# A Minibinder and Its Variants Against the Acetolactate Synthase 2 Regulatory Subunit

The starting design was a three-helix minibinder of 63 residues, modelled lying across a helix and the neighbouring strands of the acetolactate synthase 2 regulatory subunit from Gammaproteobacteria.

Target sequence: MQHTLNITTRNEASVVERLLQVTRYRGYQLAGLAMTPLTDRAGLQITLTVQSEKPITLLTSQLVKLYDVQQLELASADVAVLRA

Starting binder sequence: MTEKELERNFYAFFTSALSQYPKGERKRKFMKYFRMLAKAMSPEMRKTLIKVAKRYLKELEAQ

This is the structural model for those sequences.
Amino acid sequence: MQHTLNITTRNEASVVERLLQVTRYRGYQLAGLAMTPLTDRAGLQITLTVQSEKPITLLTSQLVKLYDVQQLELASADVAVLRA
Amino acid sequence: MTEKELERNFYAFFTSALSQYPKGERKRKFMKYFRMLAKAMSPEMRKTLIKVAKRYLKELEAQ
């Protein structure tokens, strides 16, 4: 099952590394990645697509705890906004 | 997601991520990001990543 997450972060180079590390550690396969700097490069808009048989809430609950993550939105059939 | 969309996204990701670094550091940072992505992907997706990475590396070395 494939899920797409829209993640807003601080503009810190290491945040992408941490997102990828948590995703792999928790057993979700990466199926897509896009990144766009926000206005004045104050933050990043990251689109993370993952594939797993696990519930997506196991991943999203871990990602919202990361220091640099400001907002996380699930962009599947039902849109949900999660804030860190 | 289509393979072409995935290729565009990988290319754009590398461009955006590496623009944060001086040109002299970009090859080293590119290799770091490539390894991290490859570890997180299925073998099928890794093939697409490798295709884009080969193209991107050629462009970095041509600069």
């Amino acid at each position: 099952m494939q899920h797409t997450l829209n993640i807003t972060t601080r503009n810190e180079a290491s945040v992408v590394e941490r997102l990828l590390q948590v995703t792999r550690y928790r057993g979700y396969q990466l199926a897509g990645l896009a990144m766009t700097p926000l206005t004045d490069r104050a933050g990043l808009q990251i689109t993370l697509t993952v594939q797993s048989e696990k519930p997506i809430t196991l991943l999203t609950s871990q990602l919202v705890k990361l220091y640099d993550v400001q907002q996380l939105e699930l962009a599947s059939a039902d849109v949900a906004v999660l804030r860190a | 997601m289509t393979e072409k969309e995935l290729e565009r996204n990988f290319y754009a990701f590398f461009t955006s991520a590496l623009s944060q670094y001086p040109k002299g550091e970009r090859k080293r940072k590119f290799m770091k990001y490539f390894r991290m992505l490859a570890k997180a992907m299925s073998p099928e997706m890794r093939k697409t990543l490798i295709k884009v990475a080969k193209r991107y590396l050629k462009e970095l070395e041509a600069q």

The binder's first helix set Phe13 against the target's Val16, Leu33 and Met35. Its second followed the target helix, where Lys32 formed a salt bridge with target Glu17, and Met36 and Leu37 covered target Leu20. Binder Ala40 made a backbone hydrogen bond with Leu30 on a target strand.

All structures and outcomes here were computed, and none was confirmed by experiment. Each candidate was made from, and compared with, the best design so far, called the parent sequence.

## 1. Tyrosine 33 to arginine

Changing tyrosine 33 to arginine gave a candidate expected to be a weaker binder, and it was set aside. The tyrosine had rested against target Val16 and Glu17, whereas the variant could not be placed reliably. Arginine might in principle pair with the glutamate, but its charge was apparently no substitute for the ring.

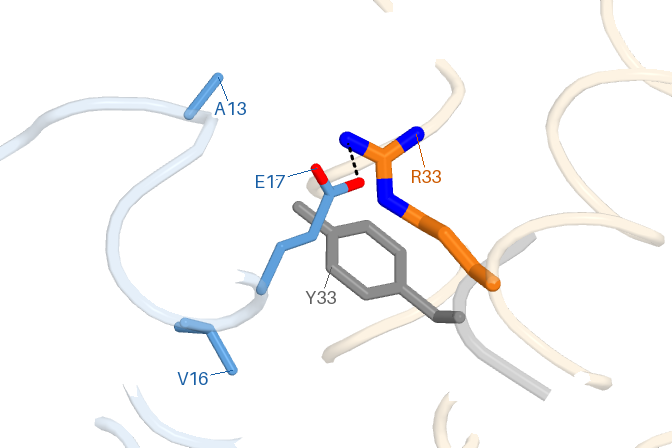
Tyrosine 33 to arginine, with the old side chain in gray, the new one in orange, and target Ala13, Val16 and Glu17 in blue. Dashes in these pictures mark polar contacts in a single prediction; the text goes by what most predictions agree on, which may be fewer bonds.

## 2. Lysine 39 to leucine

The replacement of lysine 39 to leucine left expected binding about the same, so the parent sequence stood. Both residues lay against target Arg24. The leucine's backbone added a hydrogen bond to that arginine, and binder Ser16 met target Met35, without evident benefit. A positive charge at position 39 seemed dispensable.

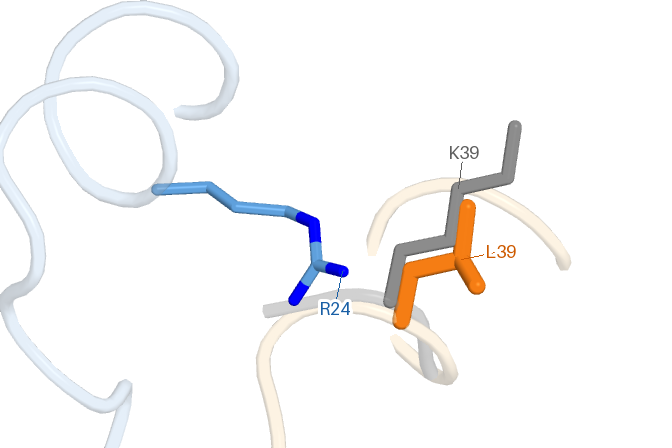
Lysine 39 to leucine, beside target Arg24.

## 3. Serine 42 to threonine

A candidate changing serine 42 to threonine was expected to bind about as well as the parent sequence, which was retained. In the loop after the binder's second helix, serine had only grazed target Gln29. Threonine, larger by a methyl group, made fuller contact, but this brought no clear advantage.

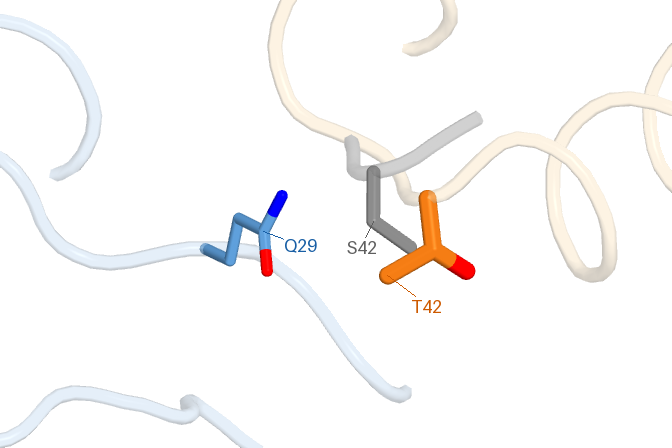
Serine 42 to threonine, beside target Gln29.

## 4. Serine 16 to tryptophan

Changing serine 16 to tryptophan was expected to make neither a stronger nor a weaker binder, and the replacement was not kept. From the first helix, serine had scarcely reached target Met35 and Pro37. Tryptophan hydrogen-bonded to target Asn11 and spread over Glu12, Ala13, Val16, Met35 and Leu44. The contacts did not explain why so broad a footprint yielded no gain.

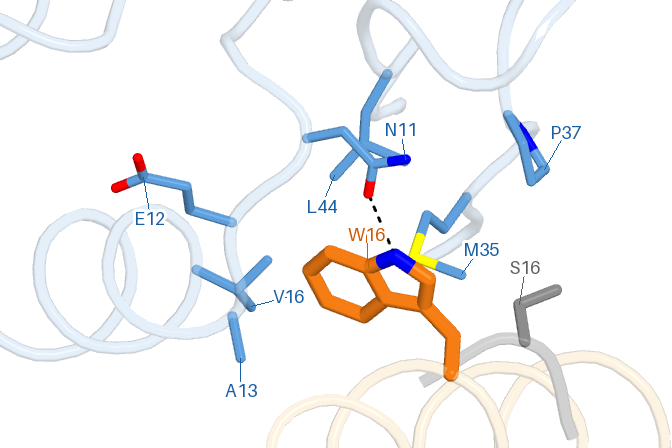
Serine 16 to tryptophan, among target Asn11, Glu12, Ala13, Val16, Met35, Pro37 and Leu44.

## 5. Tyrosine 33 to valine

A weaker binder was expected from changing tyrosine 33 to valine, and tyrosine stayed. As with arginine, no dependable arrangement of the complex emerged. Valine is nonpolar but short and less suited to a helix, which suggested that hydrophobicity alone could not replace the ring's fit against target Val16 and Glu17.

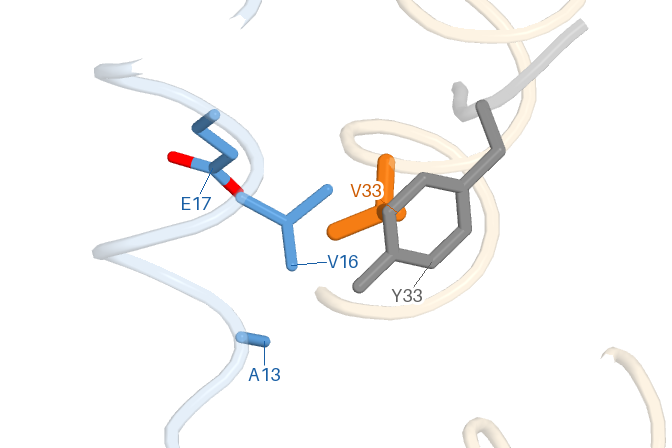
Tyrosine 33 to valine, near target Ala13, Val16 and Glu17.

## 6. Serine 19 to tryptophan and methionine 36 to arginine

This candidate combined serine 19 to tryptophan with methionine 36 to arginine. It was expected to be a weaker binder and was dropped. Ser19 had made no consistent contact, while Met36 had lain across target Glu17, Leu20 and Gln21. The variant's placement was uncertain. A charge beside the nonpolar Leu20 was a plausible cause, though neither replacement was tested alone.

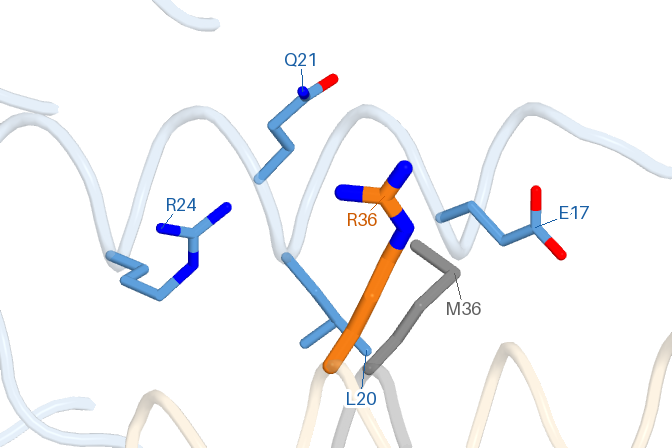
Methionine 36 to arginine, with target Glu17, Leu20, Gln21 and Arg24.

## 7. Glutamine 20 to phenylalanine

With the change of glutamine 20 to phenylalanine, the design was expected to be a far stronger binder, and it became the parent sequence. At the end of the first helix, glutamine had merely brushed target Asn11 and Ala13. Phenylalanine settled against both, as well as Glu12 and Leu44. A flat, nonpolar ring probably covered this patch better than a flexible amide that favors water.

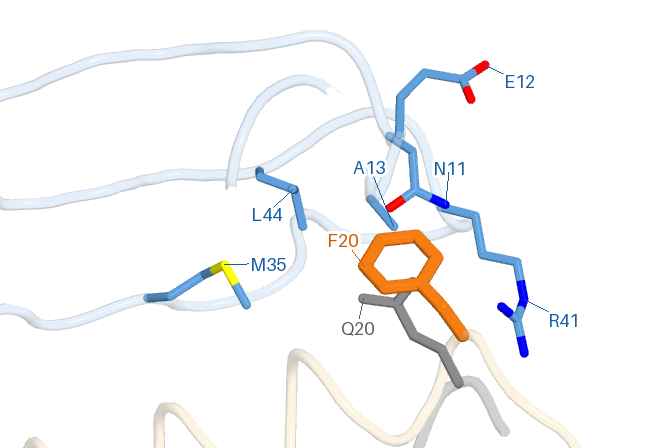
Glutamine 20 to phenylalanine, with target Asn11, Glu12, Ala13, Met35, Arg41 and Leu44.

## 8. Serine 42 to threonine, alongside Phe20

Made in the new parent sequence, serine 42 to threonine was expected to give a stronger binder and was carried forward. Serine had made only glancing contact with target Gln29 and Leu30. Threonine rested on Gln29 and Ala31, and its backbone hydrogen-bonded to that of Leu30. Since the same replacement had been neutral in candidate 3, Phe20 may have seated the binder so that this loop could better engage the strand.

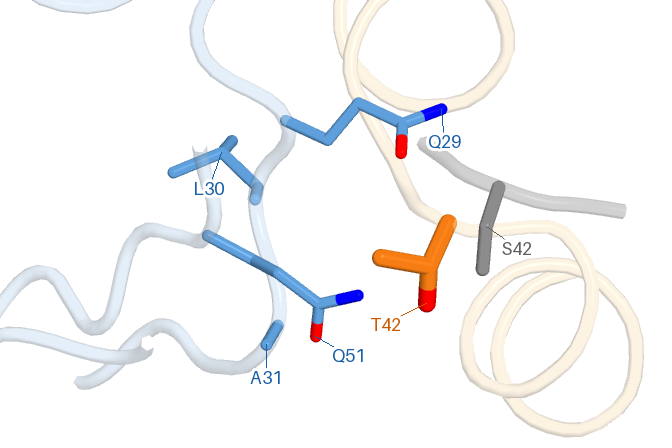
Serine 42 to threonine, with target Gln29, Leu30, Ala31 and Gln51.

## 9. Asparagine 9 to arginine and threonine 42 to isoleucine

Together, asparagine 9 to arginine and threonine 42 to isoleucine were expected to make a weaker binder, so neither was kept. Arginine lost the asparagine's contact with target Ala34. Isoleucine preserved the threonine's contacts and reached target Gln51, but the binder shifted and its Ser16 left target Pro37. The losses lay along the first helix, although either replacement could have caused the shift.

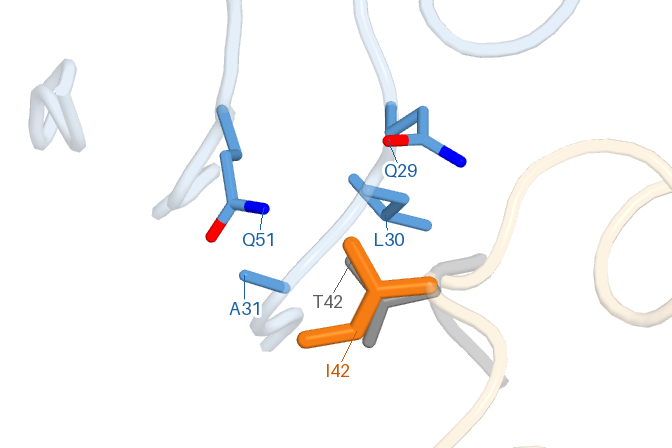
Threonine 42 to isoleucine, with target Gln29, Leu30, Ala31 and Gln51.

## 10. Alanine 17 to methionine

Changing alanine 17 to methionine produced a candidate expected to be a far stronger binder, which took over as the parent sequence. Alanine had hardly reached target Met35. Methionine extended from the first helix to target Ala13, Val16 and Met35, probably filling a nonpolar gap between helix and strand.

Elsewhere, binder Tyr33 gained a hydrogen bond to target Glu17, Met41 met target Leu33, and Thr42 met target Gln51, while Phe20 lost touch with target Leu44.

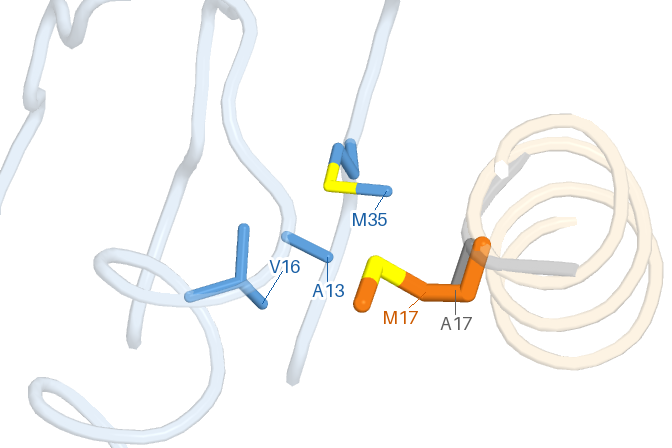
Alanine 17 to methionine, with target Ala13, Val16 and Met35.

## 11. Phenylalanine 20 to aspartate and methionine 41 to leucine

The pairing of phenylalanine 20 to aspartate with methionine 41 to leucine was expected to yield a far weaker binder and was discarded. Phe20 had covered target Asn11, Glu12 and Ala13, and Met41 had touched target Leu30 and Leu33. The variant had no reliable placement. Trading the ring for a negative charge near Glu12 was plausibly costly, but this candidate could not separate the two effects.

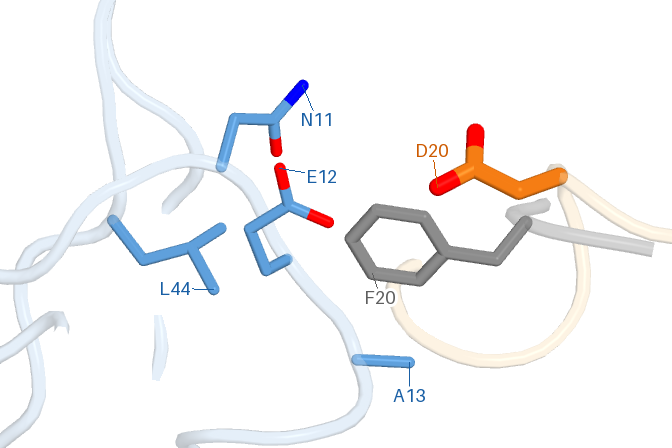
Phenylalanine 20 to aspartate, with the variant superimposed on the earlier design's pose, near target Asn11, Glu12, Ala13 and Leu44.

## 12. Phenylalanine 20 to threonine

On its own, phenylalanine 20 to threonine was expected to give a far weaker binder, and the parent sequence stood. Again the complex could not be modelled with confidence. Threonine is uncharged, so losing the ring's cover of target Asn11, Glu12 and Ala13 appeared sufficient for a large penalty.

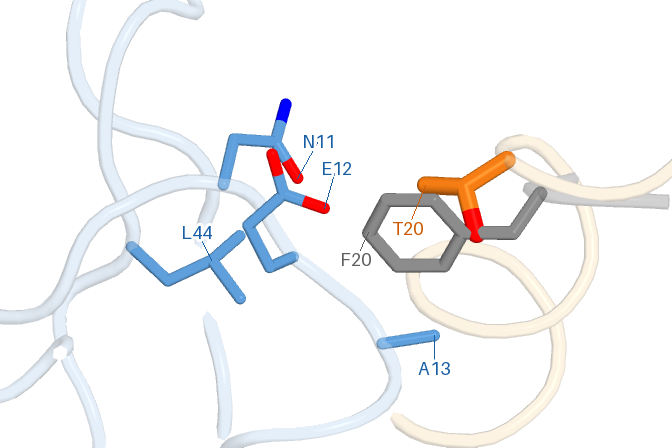
Phenylalanine 20 to threonine, near target Asn11, Glu12, Ala13 and Leu44.

## 13. Methionine 17 to alanine and methionine 41 to leucine

A candidate changing methionine 17 to alanine and methionine 41 to leucine was expected to be a far weaker binder and went no further. Alanine gave up target Ala13 and Val16 and only skimmed Met35, while leucine kept target Leu30 but lost Leu33. Binder Tyr33 lost its hydrogen bond to target Glu17, and Thr42 left target Ala31 and Gln51.

Contacts gained by binder Phe20 with target Leu44, and Tyr21 with target Ala13, did not compensate. Undoing candidate 10 could account for the decline, leaving the leucine's share unknown.

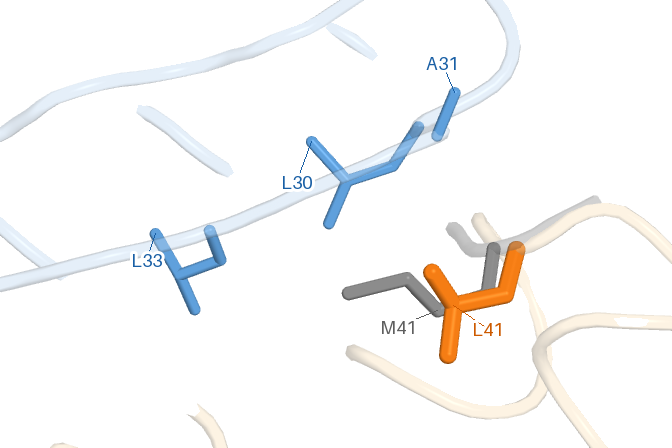
Methionine 41 to leucine, with target Leu30, Ala31 and Leu33.

## 14. Methionine 41 to phenylalanine and methionine 45 to tryptophan

After the changes of methionine 41 to phenylalanine and methionine 45 to tryptophan, expected binding was much as before, and neither was adopted. Phenylalanine added target Ala31 and Gly32 to the existing contacts with Leu30 and Leu33. From the third helix, tryptophan stayed against target Ala31 and hydrogen-bonded to its backbone. The strand seemed to accommodate this extra bulk without rewarding it.

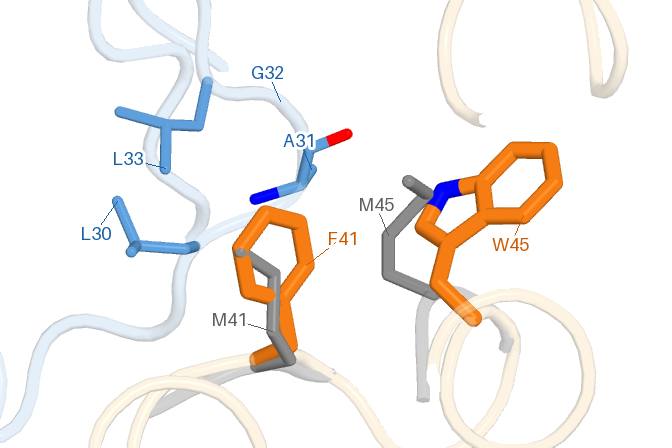
Methionine 41 to phenylalanine and methionine 45 to tryptophan, along target Leu30, Ala31, Gly32 and Leu33.

## 15. Alanine 12 to valine

Changing alanine 12 to valine was expected to give a comparable binder, so alanine remained. Either residue made only marginal contact with target Met35, and binder Thr42 slipped away from target Gln51. Position 12 was probably too peripheral for a modest enlargement to matter.

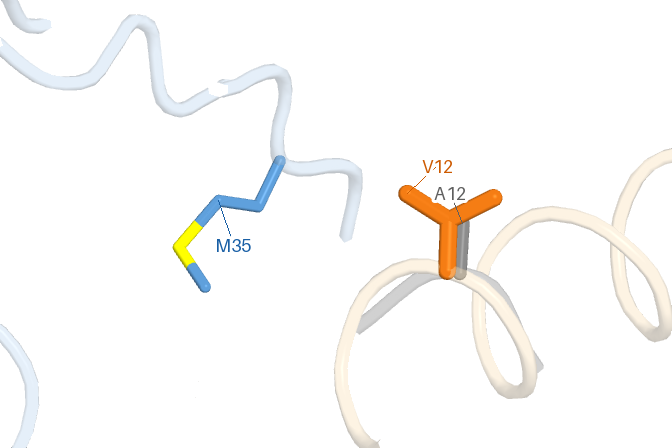
Alanine 12 to valine, near target Met35.

## 16. Phenylalanine 20 to tyrosine

The candidate changing phenylalanine 20 to tyrosine was expected to be a far weaker binder and was passed over. Tyrosine hydrogen-bonded to target Asn11 and lay against Asn11, Ala13 and Leu44, but left Glu12. Binder Tyr21 gained contact with target Ala13, and the Lys39 backbone bonded to target Arg24.

However, binder Met17 lost target Ala13, Met41 lost target Leu33, and Tyr33 lost its hydrogen bond to target Glu17. Accommodating the added hydroxyl may have disturbed the fit across the interface.

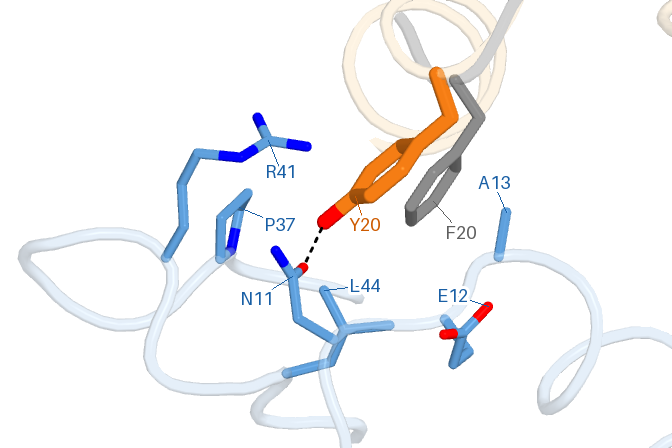
Phenylalanine 20 to tyrosine, with target Asn11, Glu12, Ala13, Pro37, Arg41 and Leu44.

## 17. Serine 16 to isoleucine and methionine 45 to alanine

Combining serine 16 to isoleucine with methionine 45 to alanine was expected to make a stronger binder, and both were kept. Isoleucine held the serine's contact with target Pro37 and added Met35, while alanine still reached target Ala31. Binder Leu37 and Met41 lost target Leu33, and Ala40 no longer packed against target Leu30, though their backbone hydrogen bond survived. Better nonpolar cover of Met35 was a plausible benefit, but neither replacement could be credited alone.

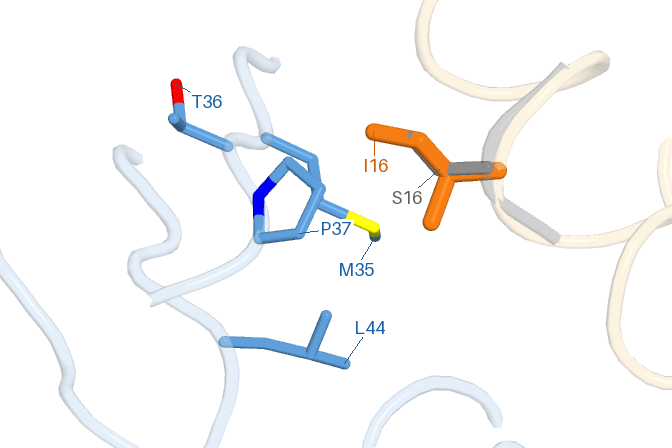
Serine 16 to isoleucine, with target Met35, Thr36, Pro37 and Leu44.

## The resulting design and the target's preferences

Candidate 17 ranked best overall. It differed from the start by Ile16, Met17, Phe20, Thr42 and Ala45, had a confidently modelled interface, and was expected to be a far stronger binder than the starting design.

Final binder sequence: MTEKELERNFYAFFTIMLSFYPKGERKRKFMKYFRMLAKAMTPEARKTLIKVAKRYLKELEAQ

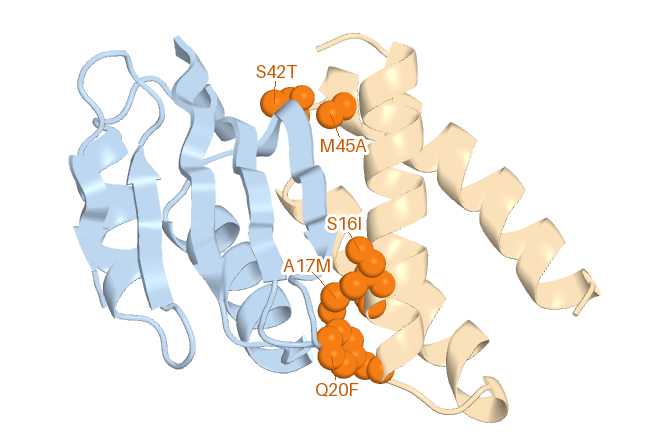
The whole final complex, with the target in pale blue, the binder in pale orange, and side chains that differ from the start as orange spheres.

Above all, the predictions favored a nonpolar face on the binder's first helix: phenylalanine at 20 over target Asn11 to Ala13, and methionine at 17 joining Phe13 against target Val16 and Met35. On the second helix they favored keeping the aromatic Tyr33 beside target Glu17, with the Lys32 salt bridge and the cover of target Leu20 by Met36 and Leu37 also in place. Threonine at 42 suited the target strand once Phe20 was present, and isoleucine at 16 with alanine at 45 was favored as a pair.

The predictions argued against threonine or even tyrosine at binder position 20, alanine at 17, and arginine or valine at 33. Aspartate at 20, arginine at 9 or 36, and isoleucine at 42 were suspect, though tested only in pairs. Added aromatic bulk at 16, or at 41 and 45 together, widened the contacts without improving predicted binding.